User: How can a small helical binder grip a surface where exposed hydrophobic side chains lie among lysines and arginines? The target is bacterial large ribosomal subunit protein uL23.

Target sequence: MESRKIILKPVVTEASMADMDDKRYTFDVDTRATKTQVKKAIEEIFDVKVVKVNILNVRGKLKRMGRYAGYTKKRRKAIVTLSSDSKEIKLFEE

Starting binder: PSFEEELRMYERIKNELYDYFDEQGIDDDDPRFINRMVRFMDSQRGMLERYLGPEGAEEFLEQQ

This is the structural model for those sequences.
Amino acid sequence: MESRKIILKPVVTEASMADMDDKRYTFDVDTRATKTQVKKAIEEIFDVKVVKVNILNVRGKLKRMGRYAGYTKKRRKAIVTLSSDSKEIKLFEE
Amino acid sequence: PSFEEELRMYERIKNELYDYFDEQGIDDDDPRFINRMVRFMDSQRGMLERYLGPEGAEEFLEQQ
């Protein structure tokens, strides 16, 4: 499985920037990605050492879209913790 | 308590956390939500390992 198909996008907010100082990063990942696939993909893409991956599956929410209502799709987030010896991951800021 | 009862409590608390953050208007990309959910899942690891073993608990949590 190609690494870019596993790692969809980083989750970057002003609040999440403090977590980056602790070498902890959050990504939206493919809904079927395993911890092992995420670890390998992050290490390959960013040339870093990953020591921990936590998975969080976010349930869909009911959302109003004008007159139409529907559920948002489920998302899969991976919280990646790097080794203290690893270089940092540089992400775009929003 | 039985594993079934523990799972019902687990699911109830998880849903209450989702409802709480929805009521607060906190987005699912917000670290307050993400970190709280991760901490909740980690707090349940001991119970899950007791019933499912270490590998079973990891498999269960990975699907949550």
């Amino acid at each position: 499985m190609e690494s870019r198909k596993i790692i969809l996008k980083p989750v970057v907010t002003e609040a999440s920037m403090a977590d980056m100082d602790d070498k902890r990063y959050t990504f939206d990942v493919d809904t079927r990605a395993t911890k092992t696939q995420v670890k390998k993909a992050i290490e390959e893409i960013f040339d870093v050492k990953v020591v921990k991956v936590n998975i969080l599956n976010v349930r869909g929410k009911l959302k109003r879209m004008g007159r139409y209502a529907g559920y948002t799709k489920k998302r899969r987030k991976a919280i990646v913790t790097l080794s203290s010896d690893s270089k940092e991951i540089k992400l775009f800021e929003e | 308590p039985s594993f079934e009862e523990e799972l019902r409590m687990y699911e109830r608390i998880k849903n209450e956390l989702y409802d709480y953050f929805d009521e607060q208007g906190i987005d699912d990309d917000d670290p307050r939500f993400i970190n709280r959910m991760v901490r909740f899942m980690d707090s349940q690891r001991g119970m899950l390992e007791r019933y499912l073993g270490p590998e079973g608990a990891e498999e269960f949590l990975e699907q949550q």

Reply: It has to cover nonpolar strand residues while accommodating the charges around them. Every structure and outcome here is predicted, and nothing comes from binding measurements.

User: The first trial is Asp22Leu/Glu62Lys. What happens?

Reply: Binder Asp22 pairs with target Lys61, while Glu62 pairs with target Arg76 and hydrogen-bonds to nearby backbone. The modelled interaction gets much weaker, so the starting design remains the baseline. No reliable pose emerges, plausibly because two acids disappear from a positive neighbourhood.

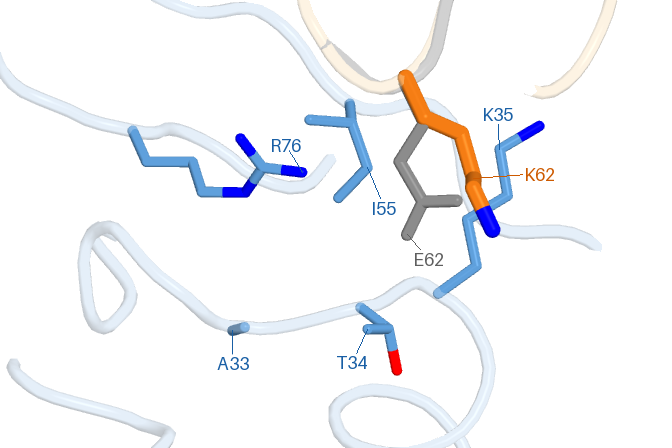
Glu62Lys is shown with the old side chain gray, the new one orange, and target residues including Lys35 and Arg76 blue. Only one of the repeated predictions is pictured each time, with dashes for its possible hydrogen bonds; the text goes by what most predictions agree on, which may be fewer bonds.

User: What about Asp22Glu/Val38Asp?

Reply: Binder Asp22 contacts target Lys61, and Val38 rests against target Asn54 and Ile79. Modelled strength stays about level, and neither replacement is kept. Glu22 pairs with target Arg59, while Asp38 bonds to target Arg24 and Asn54, perhaps offsetting the cost of burying charge.

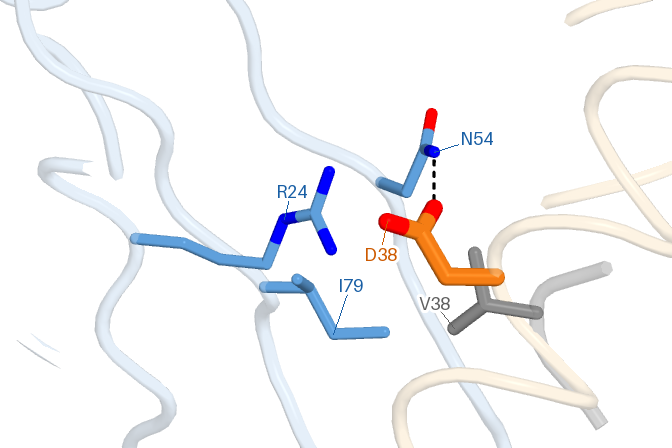
Val38Asp appears with target Arg24, Asn54 and Ile79.

User: And Asp19Met?

Reply: Binder Asp19 forms a salt bridge with target Arg59. The modelled interaction hardly changes, so the baseline stands. Methionine finds no lasting contact, suggesting that this bridge contributes little.

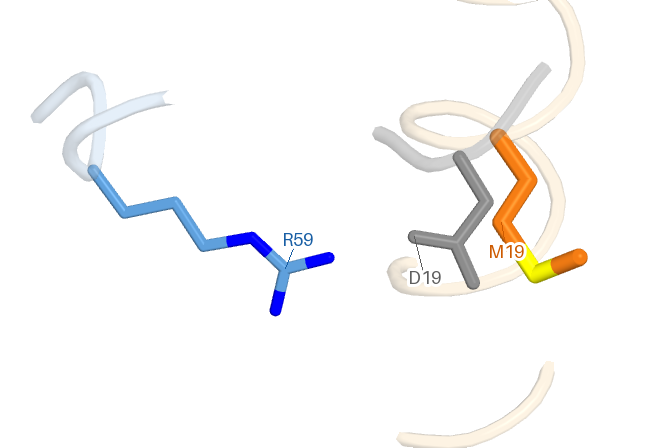
Asp19Met is drawn with target Arg59.

User: What does Asp22Gln do?

Reply: It replaces the partner of target Lys61. Predicted strength is similar, and aspartate stays. Glutamine only grazes target Arg59, so this charge also seems dispensable.

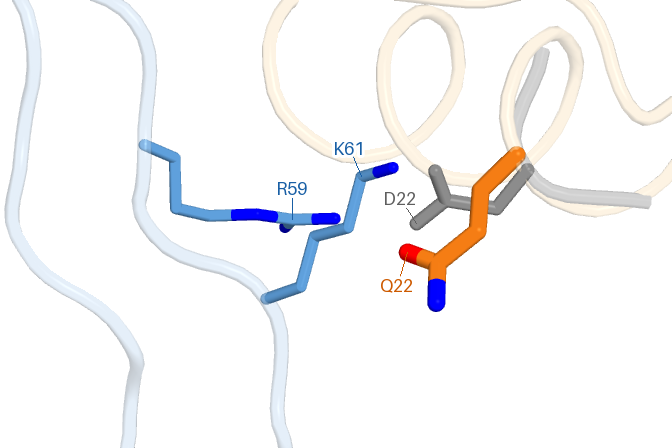
Asp22Gln is shown with target Arg59 and Lys61.

User: How does Tyr18Met/Asp42Glu fare?

Reply: Binder Tyr18 lies against target Val58 and Arg59 and hydrogen-bonds to the backbone there; Asp42 skims target Lys52 and Asn54. The modelled interaction gets stronger, making this the baseline. Met18 rests on target Arg59, which gains a bridge to binder Asp22, and Glu42 hydrogen-bonds to target Asn54. Methionine's flexibility or glutamate's reach could be responsible.

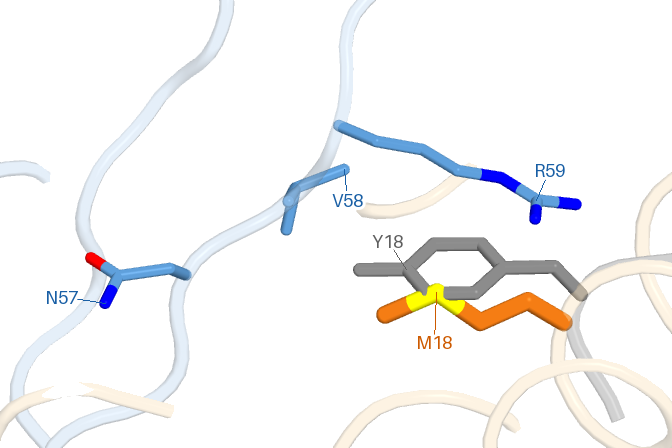
Tyr18Met appears with target Asn57, Val58 and Arg59.

User: What follows from Asp29Asn/Leu61Glu?

Reply: Binder loop residue Asp29 touches target Val11 and pairs with target Lys9 and Lys77, but sits near the target's Asp28. Leu61 brushes target Ile55. Together the replacements strengthen the modelled interaction, and both carry forward. Asn29 hydrogen-bonds to target Lys77, and Glu61 pairs with target Lys35. Relieved repulsion, the added bridge or both may explain the gain.

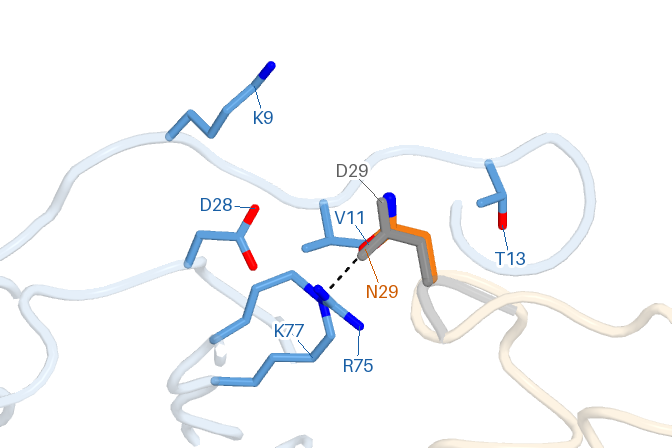
Asp29Asn is drawn with target residues including Lys9, Val11, Asp28 and Lys77.

User: And Asn15Leu?

Reply: Binder Asn15, in the first helix, scarcely reaches target Arg59. The modelled interaction holds steady, as does the baseline. Leucine's contact is just as marginal, probably leaving it little to bury.

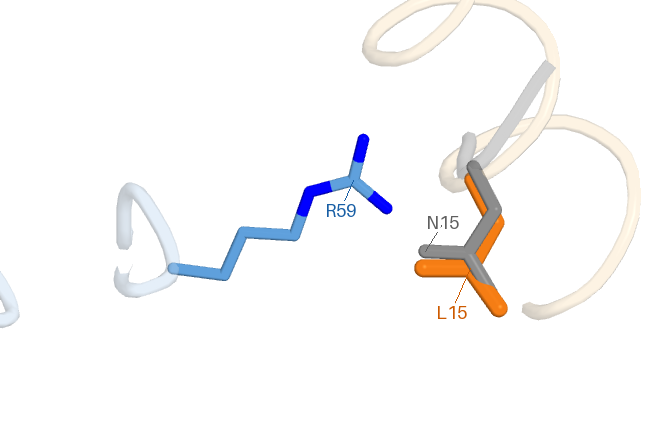
Asn15Leu appears with target Arg59.

User: What about Asn29Glu/Pro31Gly?

Reply: Binder Asn29 contacts target Val11 and Lys77, and Pro31 sits against target Thr13. A far weaker modelled interaction rules the pair out. The pose is uncertain, though renewed repulsion from target Asp28 or a looser binder backbone could contribute.

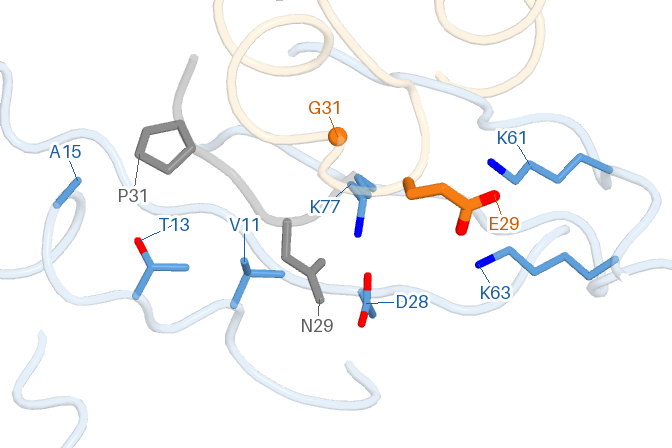
Asn29Glu/Pro31Gly is overlaid on the earlier pose, with target residues including Val11, Thr13, Asp28 and Lys77.

User: What happens with Asp28Ile/Glu62Trp?

Reply: The binder's Asp28 bridges target Arg75 and Lys77, while Glu62 nestles against target Thr34 and Lys35. The modelled interaction weakens sharply, and the baseline stands. There is no dependable pose; hydrophobic bulk presumably suits one or both polar sites poorly.

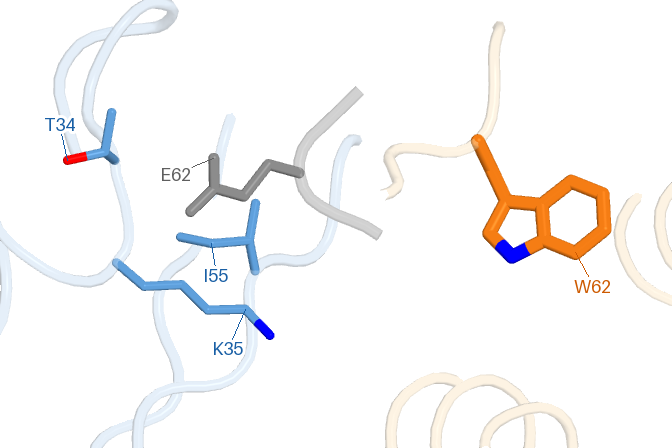
Glu62Trp is superimposed on the earlier pose, with target Thr34, Lys35 and Ile55.

User: And Val38Ser/Glu62Gln?

Reply: Binder Val38 covers target Ile79, and Glu62 hydrogen-bonds to the backbone of target Lys35. The pair makes the modelled interaction much weaker and is dropped. Ser38 hardly reaches target Ile79, while Gln62 keeps the hydrogen bonds without the charge. Lost packing or lost electrostatic attraction could be the cause.

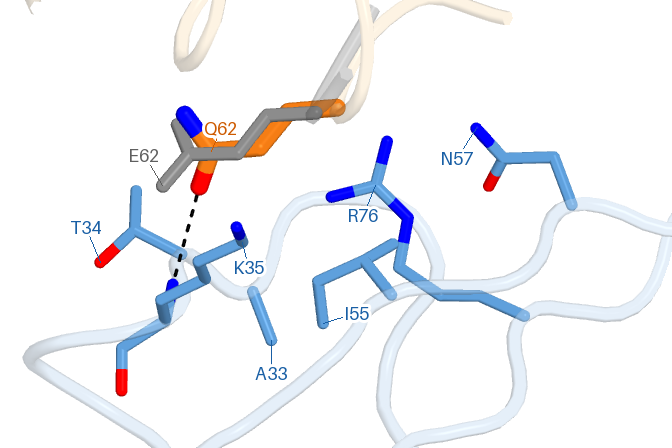
Glu62Gln is shown with target residues including Thr34, Lys35, Asn57 and Arg76.

User: How about Asn15Asp/Asp22Glu?

Reply: Binder Asn15 grazes target Arg59, and Asp22 pairs with target Arg59 and Lys61. Little changes in modelled strength, so neither is adopted. Both new acids pair with target Arg59, but the bridge to target Lys61 goes, perhaps an even trade.

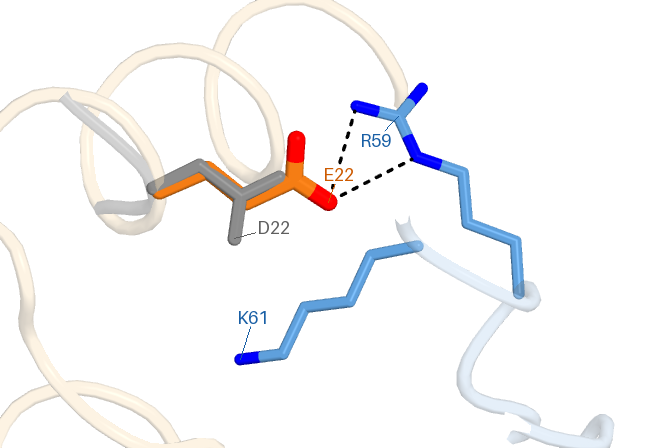
Asp22Glu appears with target Arg59 and Lys61.

User: What does Asn29Asp/Gln64Gly do?

Reply: Binder Asn29 hydrogen-bonds to target Lys77, and the backbone of Gln64 to target Asn57. The modelled interaction gets weaker, leaving the baseline in place. Asp29 bridges to target Lys77 but again approaches target Asp28, and Gly64 only skims target Asn57. Repulsion would fit the earlier trials at position 29, though the altered terminus may also matter.

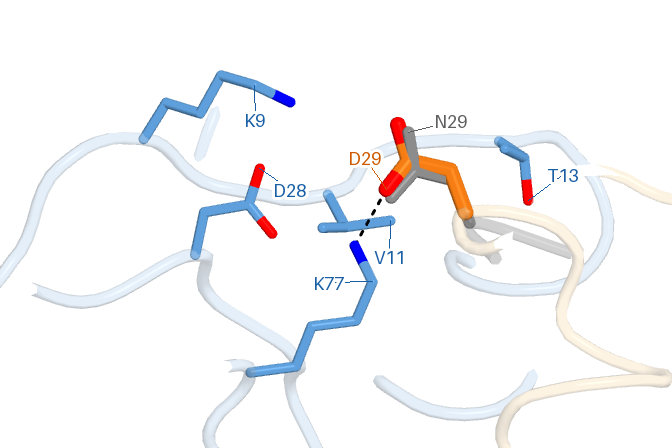
Asn29Asp is drawn with target residues including Val11, Asp28 and Lys77.

User: And Asp19Glu/Asp28Phe?

Reply: Binder Asp19 pairs with target Arg59, and binder Asp28 with target Arg75 and Lys77. Modelled strength falls steeply, and both replacements are discarded. No trustworthy pose results. Since position 19 tolerates methionine, losing the loop's salt bridges is the likelier cause.

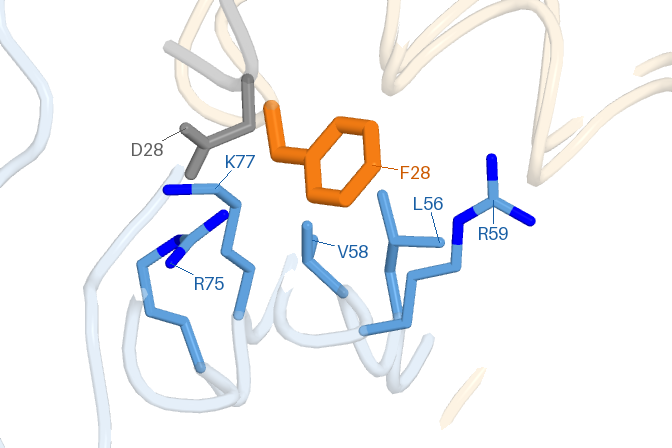
Asp28Phe is overlaid on the earlier pose, with target residues including Val58, Arg75 and Lys77.

User: What about Asp28Phe/Pro31Asp?

Reply: Besides making those bridges, binder Asp28 touches target Val58, while Pro31 meets target Thr13. Again the modelled interaction is far weaker and the baseline stays. The binder cannot be placed reliably. Removing its Asp28 is a recurring suspect, although never tested alone.

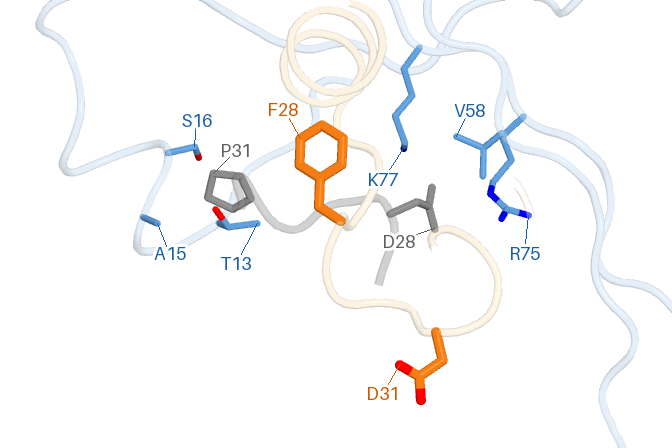
Asp28Phe/Pro31Asp is superimposed on the earlier pose, with target residues including Thr13, Arg75 and Lys77.

User: How does Gly46Ala fare?

Reply: Binder Gly46, in the second helix, has no persistent target contact. The modelled interaction gets stronger, and alanine joins the baseline. It has no lasting contact either, but binder Met41 now meets target Asn54 and Glu62 hydrogen-bonds to target Thr34 and Thr36, while some other contacts lapse. Direct contact cannot explain the gain; alanine may steady the helix.

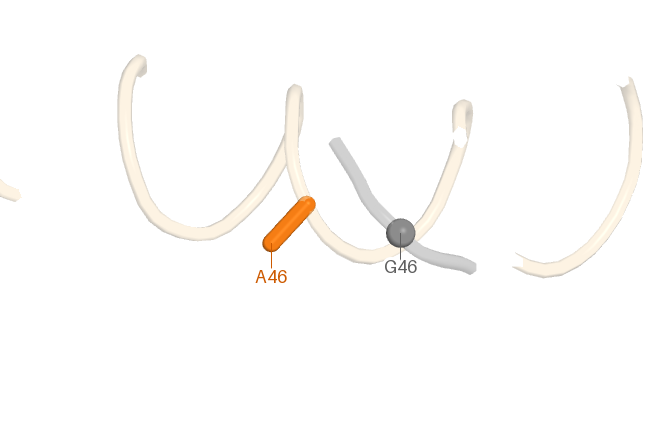
Gly46Ala is shown with no target residue near enough to draw.

User: And Asp19Trp/Asn29Ile?

Reply: Binder Asp19 pairs with target Arg59, and Asn29 contacts target Val11 and Lys77. The modelled interaction becomes much weaker, so neither is kept. In a shifted pose, Trp19 lies against target Arg59 and Lys61, which lose their bridges to binder Asp22. Ile29 still touches target Val11 but loses the hydrogen bond. Tryptophan's bulk or the loop's lost polarity may be responsible.

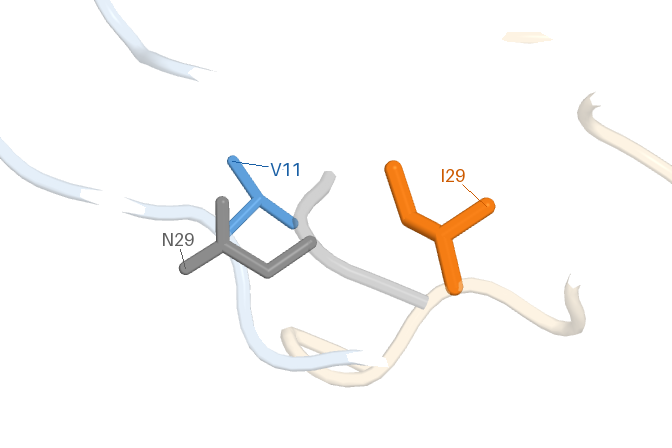
Asn29Ile appears with target Val11, the old binder overlaid on the new pose.

User: Which design comes out best, and what does this target want?

Reply: The best carries Tyr18Met/Asp29Asn/Asp42Glu/Gly46Ala/Leu61Glu. Its modelled interaction is far stronger than the starting design's, and its interface is predicted with confidence.

Final binder: PSFEEELRMYERIKNELMDYFDEQGIDDNDPRFINRMVRFMESQRAMLERYLGPEGAEEFEEQQ

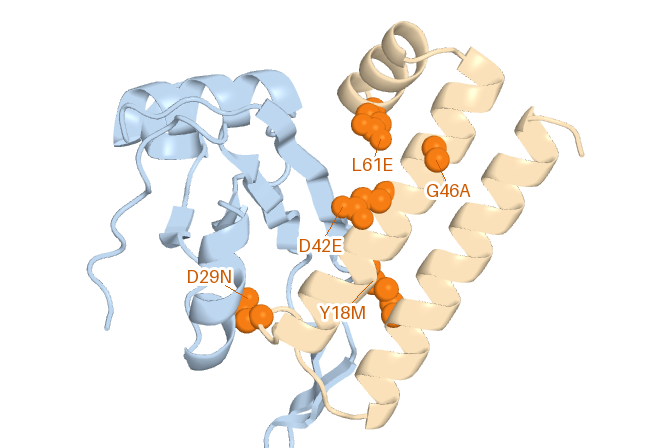
The final complex shows the target pale blue, the binder pale orange, and side chains that differ from the start as orange spheres.

The predictions favor a nonpolar centre edged with acids. Binder Phe33, Met37, Val38 and Met41 cover target Leu56, Val58 and Ile79. Around them, binder Asp28 pairs with target Arg75 and Lys77, Glu42 with target Arg24 and Lys52, and Glu58 and Glu61 with target Lys35, while Glu62 hydrogen-bonds to target Thr34 and Thr36.

The favored binder also has flexible Met18 against target Arg59, neutral, polar Asn29 near target Asp28, and helix-friendly Ala46. Binder positions 15, 19 and 22 tolerate several replacements without predicted gain.

The predictions argue against hydrophobic residues at binder position 28, removing the acid at 62, an acid or isoleucine at 29, replacing Pro31, serine at 38 and tryptophan at 19. Each warning comes from paired replacements, so individual blame remains uncertain.